# Design review: a minibinder for a DUF433 protein

The target was a DUF433 domain-containing protein from Cyanophyceae, possibly a single domain of it. Its site combined an arginine-bearing helix, the preceding loop, and a C-terminal helix presenting glutamates, a tyrosine and leucines.

Target sequence: MSQAVVNIGSLITTSPDLQSGRPIIAGTGTSVRRIVTLYKQGDSADKIVADKPYLTLAQVHAALAYYYANQQIIDQDLEAEATEYERLASQLS

Starting binder, 66 residues: MSPEEIIREVEEFIKNGDNLAEAVIELEKLKREGVDVKGVARRLLRRLEQLDTITYAEQKAKKLIQ

Here is the predicted structure of the unmutated complex.
């Protein structure tokens, strides 16, 4: 059996039916946002895979590449989430 | 509400997968008041990780366990 060549572009998928259209690692429940959040906290790709062994390095690096190609959109989504959390926290205190 | 009543409410949020950001905020408040929330915070963190919908709240929940 020959090994199939992996299409890097297929490692990340979007669908309106999955996580409100947010990009995820295909075949998993792991979002690009999660990988980006861990990476920004200082986790290397190796550490992310060590902590989440159902992911491969290829998948993690694909998520990071996707992020850098779509950085403004994803950063805005993350900032909106943080802003809404802090708004709710202010209202509940 | 007493801390026990708040924790019961948080357990319902965890079970239903609703209001998870509110759940984290309530536990942050209890922790500032000296209540030990580590057990329920661990369950909340697992639920947040499972749903992968609110990464900021997940980060806050991790601090409740430390």
């Amino acid at each position: 059996m020959s090994q199939a060549v992996v299409n890097i572009g297929s490692l990340i998928t979007t669908s309106p039916d999955l996580q409100s259209g947010r990009p995820i690692i295909a075949g998993t429940g792991t979002s690009v946002r999660r990988i980006v959040t861990l990476y920004k906290q200082g986790d290397s790709a190796d550490k992310i895979v060590a902590d989440k062994p159902y992911l491969t390095l290829a998948q993690v690096h694909a998520a990071l590449a996707y992020y850098y190609a779509n950085q403004q959109i994803i950063d805005q989504d993350l900032e909106a989430e943080a802003t809404e959390y802090e708004r709710l926290a202010s209202q509940l205190s | 509400m007493s801390p026990e009543e708040i924790i019961r409410e948080v357990e319902e949020f965890i079970k239903n997968g609703d209001n998870l950001a509110e759940a984290v905020i309530e536990l942050e408040k209890l922790k500032r008041e000296g209540v030990d929330v580590k057990g329920v915070a661990r369950r909340l963190l697992r639920r947040l990780e499972q749903l992968d919908t609110i990464t900021y709240a997940e980060q806050k929940a991790k601090k409740l366990i430390q």

All structures and effects on binding described here came from computational prediction, not laboratory measurement. Each round changed the baseline, meaning the best binder so far, initially the starting design.

## Helices 3 and 4

Round 1 combined E49R in helix 3 with Y56N in helix 4, and predicted affinity was far lower. Binder Tyr56 had lain across target Glu81, Ala82, Tyr85 and Glu86, a surface asparagine is probably too small to cover. Arginine at 49 may also have repelled target Arg34. No reliable pose emerged to distinguish these explanations.

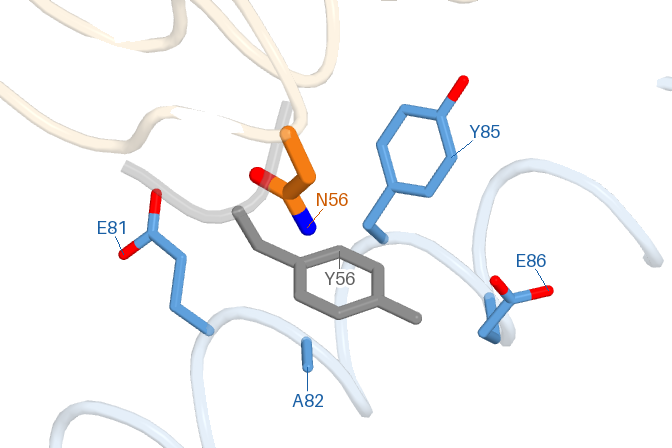
Y56N is shown with the old side chain gray, the new one orange, and target Glu81, Ala82, Tyr85 and Glu86 blue. The close-ups each come from a single predicted structure, whose polar contacts are dashed; some don't hold up in repeat predictions, and the text doesn't count them.

In round 2, L48P and Q59Y were predicted to destabilize the complex severely. Binder Leu48 had only grazed target Arg34, while Gln59 had rested on target Thr37 and hydrogen-bonded to Gln41. The variant could not be placed confidently, perhaps because proline, lacking a backbone amide hydrogen, disrupted helix 3.

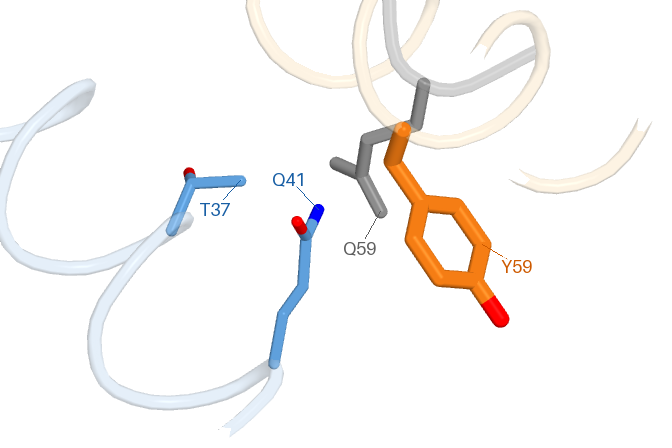
Q59Y is shown beside target Thr37 and Gln41.

## Helix 2 and the target's leucines

Round 3 introduced E22V and K29Q in helix 2, and predicted affinity was higher. Valine kept the glutamate's contacts with target Leu88 and Leu92, and plausibly suited that greasy patch better than a charge. Binder Lys29 had brushed target Leu92, whereas glutamine made no lasting contact. Both changes entered the baseline, their contributions unseparated.

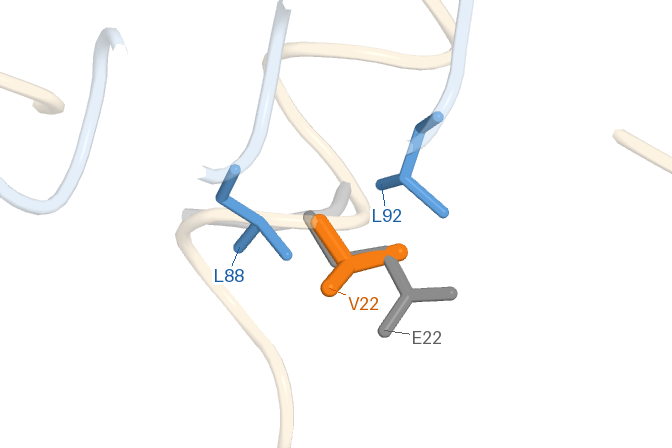
E22V is shown beside target Leu88 and Leu92.

V22M and A57M, in round 4, were predicted to diminish binding sharply. Binder Val22 had sat against the target's leucines, and Ala57 in helix 4 against target Tyr85. Long methionines may have crowded these close contacts, although there was no dependable pose to inspect.

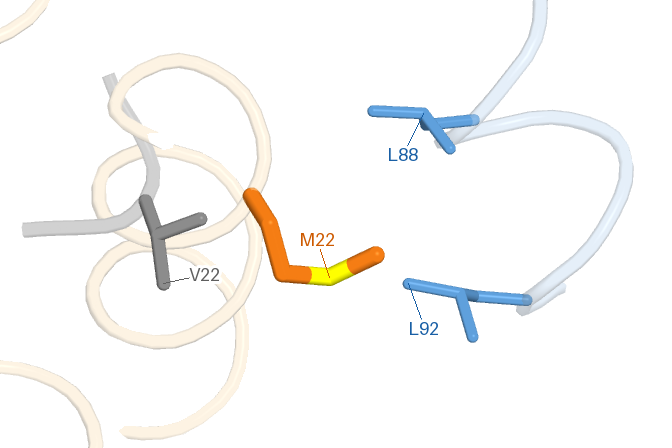
V22M is shown with target Leu88 and Leu92.

## The binder loop and its neighboring helices

Round 5 placed D52L and T53S in the loop between helices 3 and 4, giving much lower predicted affinity. Binder Asp52 had hydrogen-bonded to target Ser31 and formed a salt bridge with Arg34. Leucine's side chain could do neither, and lay against target Gln19 and Gly29 instead. Binder Ser53 made a backbone hydrogen bond to target Arg33, so the missing aspartate seemed the likelier cause.

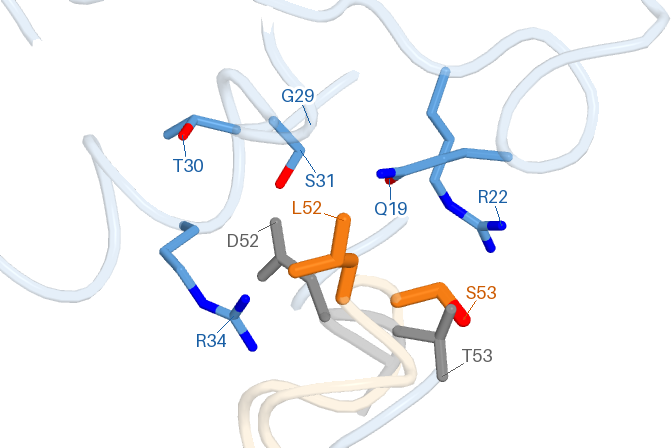
D52L and T53S are shown with target Gln19, Gly29, Ser31 and Arg34.

Round 6 paired L48P with K60S and was predicted to destabilize the complex greatly, leaving no credible pose. Binder Lys60 had reached from helix 4 across target Tyr85 to a salt bridge with Glu86. Short, neutral serine could not replace that, but the proline may also have distorted helix 3.

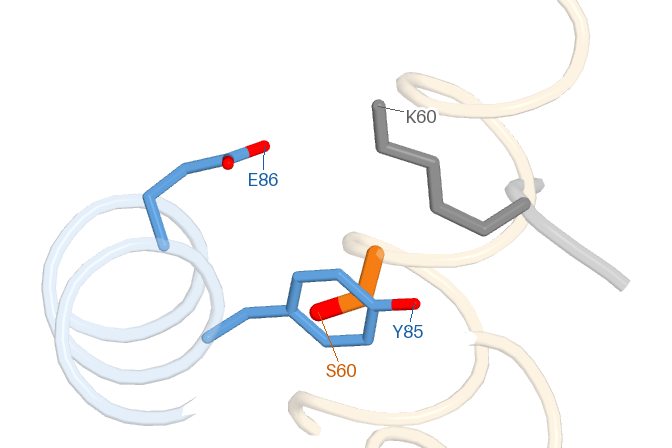
K60S, laid onto the earlier design's pose, is shown with target Tyr85 and Glu86.

With V22S and Q59Y in round 7, predicted affinity was lower. The small, polar serine scarcely reached target Leu88 and Leu92. Binder Tyr59 leaned on target Gln41 but lost the glutamine's hydrogen bond and its contact with target Thr37. Since a pose survived with Tyr59, proline became the stronger suspect for round 2.

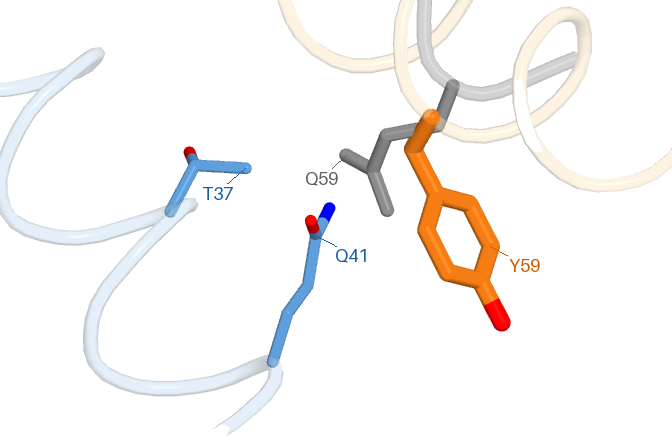
Q59Y is shown with target Thr37 and Gln41.

Round 8 made T55K and K60Y in helix 4, which were predicted to diminish binding heavily. Binder Thr55 had hydrogen-bonded to target Arg33 and Glu81, and lysine may have been repelled by the arginine. Tyrosine at 60 gave up the charge that paired with target Glu86. The variant's placement was uncertain.

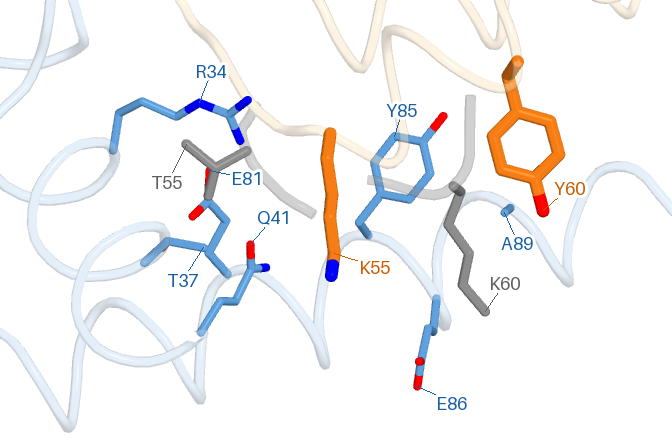
T55K and K60Y are shown with target Arg34, Thr37, Glu81, Tyr85 and Glu86.

In round 9, E49D in helix 3 and I54G in the loop were predicted to stabilize the complex. Binder Glu49 had hardly met target Arg34, whereas the shorter aspartate formed salt bridges with target Arg34 and Lys52, suggesting a better-placed charge. Glycine surrendered the isoleucine's packing against target Glu81 but may have eased the loop's turn. Binder Gln59 also lost its hydrogen bond to target Gln41. Both changes were carried forward.

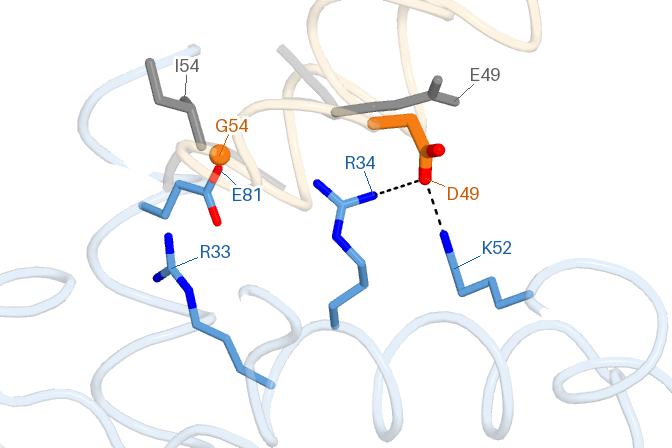
E49D and I54G are shown with target Arg33, Arg34, Lys52 and Glu81.

## Around target Tyr85 and Arg34

Round 10 tried E28Q in helix 2 with L48I, and predicted affinity was lower. Binder Gln28 kept the hydrogen bond to target Tyr85 but no longer packed against it. Binder Ile48 lost the backbone hydrogen bond that leucine now made to target Arg34, possibly because branching near the backbone shifted helix 3.

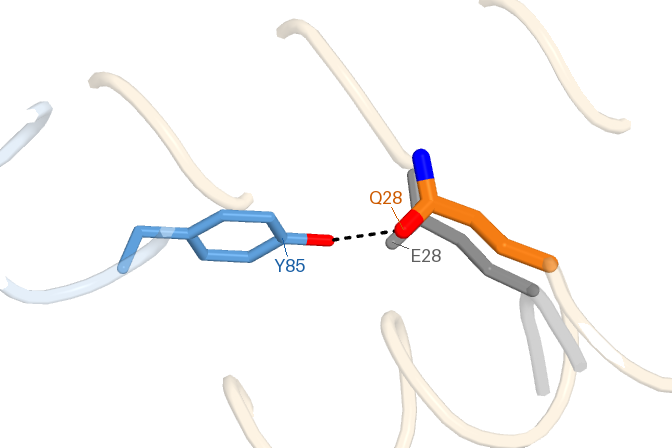
E28Q is shown beside target Tyr85.

V22E and A57G followed in round 11 and were predicted to destabilize the complex markedly, with no trustworthy pose. Binder Val22 had touched target Leu92, but the starting design had docked with glutamate there. That pointed toward Gly57, which removed the methyl group facing target Tyr85 and may have loosened helix 4.

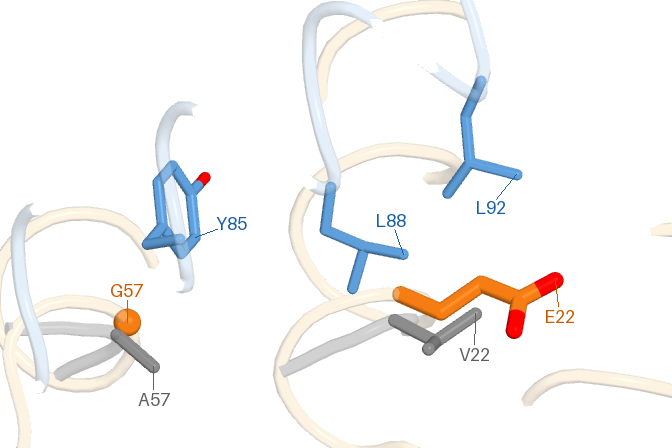
V22E and A57G are shown with target Tyr85, Leu88 and Leu92.

Round 12 brought L48M and T55F, which were predicted to boost binding. Methionine preserved the backbone hydrogen bond to target Arg34. Phenylalanine gave up threonine's contact with target Thr37 and side-chain hydrogen bond to Glu81, but packed against target Leu78 and Glu81 as well as Arg33 and Arg34, plausibly burying more surface.

Nearby, binder Asp52 shifted its packing from target Arg34 to Thr30 and Ser31. Binder Thr53 gained a backbone hydrogen bond to that arginine, while Asp49 lost its salt bridge to it. The changes joined the baseline together.

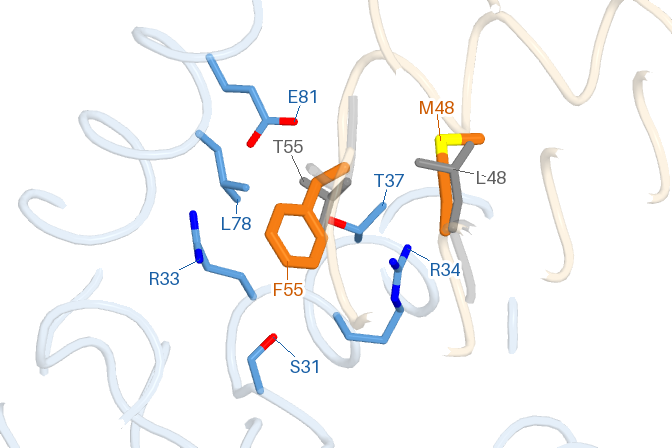
T55F and L48M are shown with target Arg33, Arg34, Thr37, Leu78 and Glu81.

## The edge of the interface

In round 13, E28Q and K63E gave far lower predicted affinity. Binder Gln28 still hydrogen-bonded to target Tyr85, and neither residue at 63, in helix 4, had a persistent partner. However, binder Glu58 lost its hydrogen bond to target Gln41, and binder Lys60 its salt bridge to target Glu86, suggesting an indirect effect of the charge reversal.

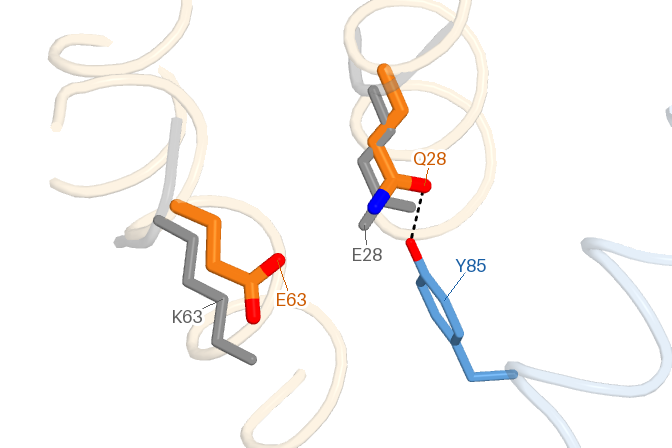
E28Q and K63E are shown with target Tyr85.

Round 14 combined K15E in helix 1 with K63E and was predicted to diminish binding greatly. Neither position steadily touched the target, although binder Glu58 again lost its bond to target Gln41. Direct contacts did not explain the result; added negative charge may have been unfavorable near the target's acidic helix.

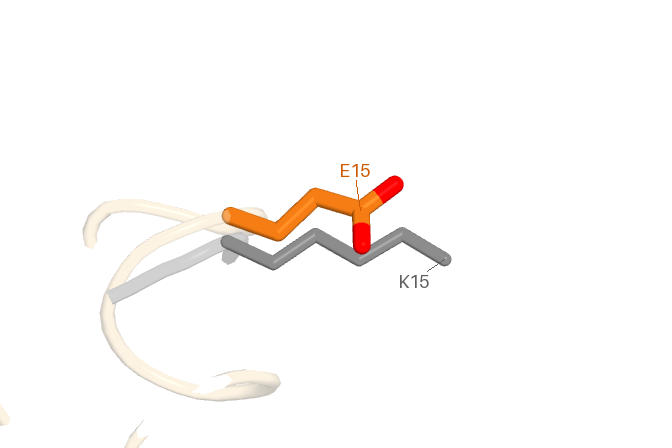
K15E is shown with no target residue close enough to draw.

## The target's arginines and C-terminal helix

E28Q and T53I, in round 15, were predicted to destabilize the complex substantially. The hydrogen bond to target Tyr85 persisted, but binder Ile53 lost the backbone bond to target Arg34, and binder Glu58 its bond to target Gln41. A bulkier, nonpolar residue may have reshaped the loop, though E28Q could have contributed.

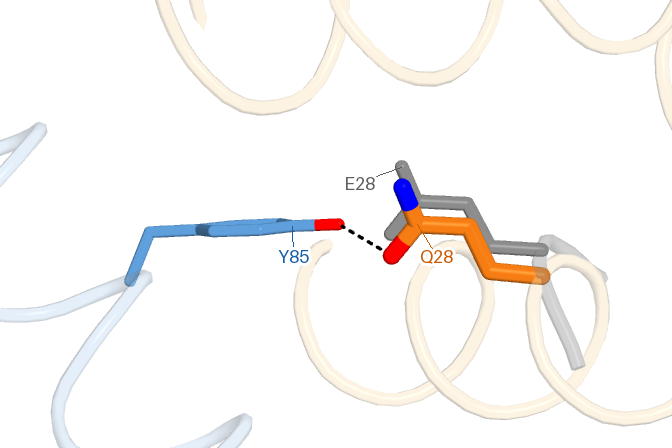
E28Q is shown with target Tyr85.

Round 16 made D49E and F55V, and predicted affinity was lower. The longer glutamate lost the salt bridge to target Lys52. Valine still met target Arg33 and Arg34 but no longer packed against Leu78 or Glu81. Binder Met48 and Asp52 also lost hydrogen bonds to target Arg34 and Gln19, respectively. Side-chain reach may have mattered at either changed position.

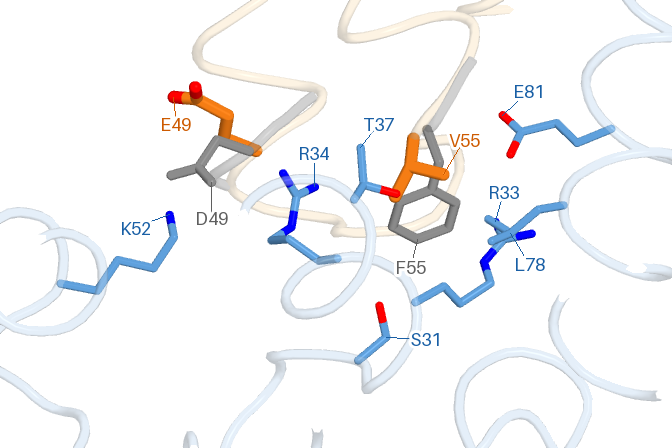
F55V and D49E are shown with target Arg33, Arg34, Lys52, Leu78 and Glu81.

In round 17, V24L and I25V in helix 2 were predicted to diminish binding severely. Both original residues had touched target Tyr85, with Ile25 also reaching target Leu88, Ala89 and Leu92. No convincing pose remained, suggesting that this patch needed a particular shape as well as hydrophobicity.

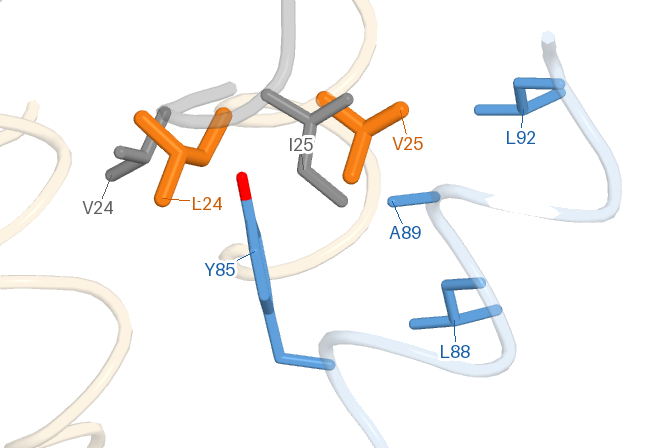
I25V and V24L are shown with target Tyr85, Leu88, Ala89 and Leu92.

## The whole interface

The best design came from round 12 and carried E22V, K29Q, L48M, E49D, I54G and T55F. Its predicted affinity was far higher than the starting binder's, and its interface was confidently modelled.

Final sequence: MSPEEIIREVEEFIKNGDNLAVAVIELEQLKREGVDVKGVARRLLRRMDQLDTGFYAEQKAKKLIQ

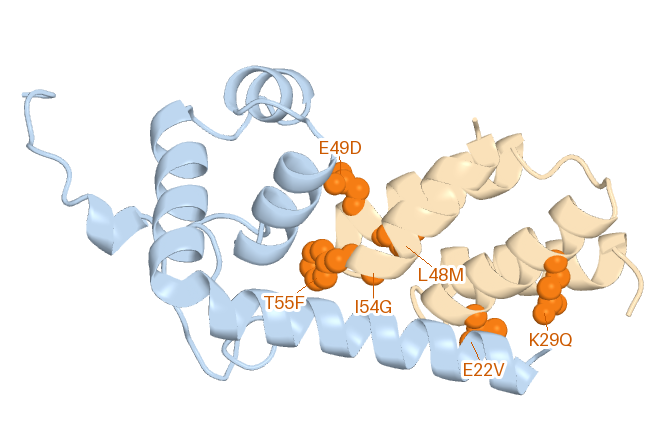
The final complex is shown with the target pale blue, the binder pale orange, and side chains differing from the start as orange spheres.

The predictions favored a closely fitted nonpolar face over target Tyr85, Leu88 and Leu92, built from binder Ala21, Val22, Val24, Ile25 and Ala57. They favored aromatics at binder 55 and 56, spanning the target from its arginines to its C-terminal helix. Complementary charges surrounded these: binder Asp52 and Glu58 met target Arg34, binder Asp49 met target Lys52, and binder Lys60 met target Glu86.

Because changes came in pairs, individual preferences remained inferences. On the binder, the predictions argued against proline at 48, resizing 24, 25 or 57, shrinking 55 or 56, positive charge at 49 or 55, neutralizing 28, 52 or 60, and glutamate at 63.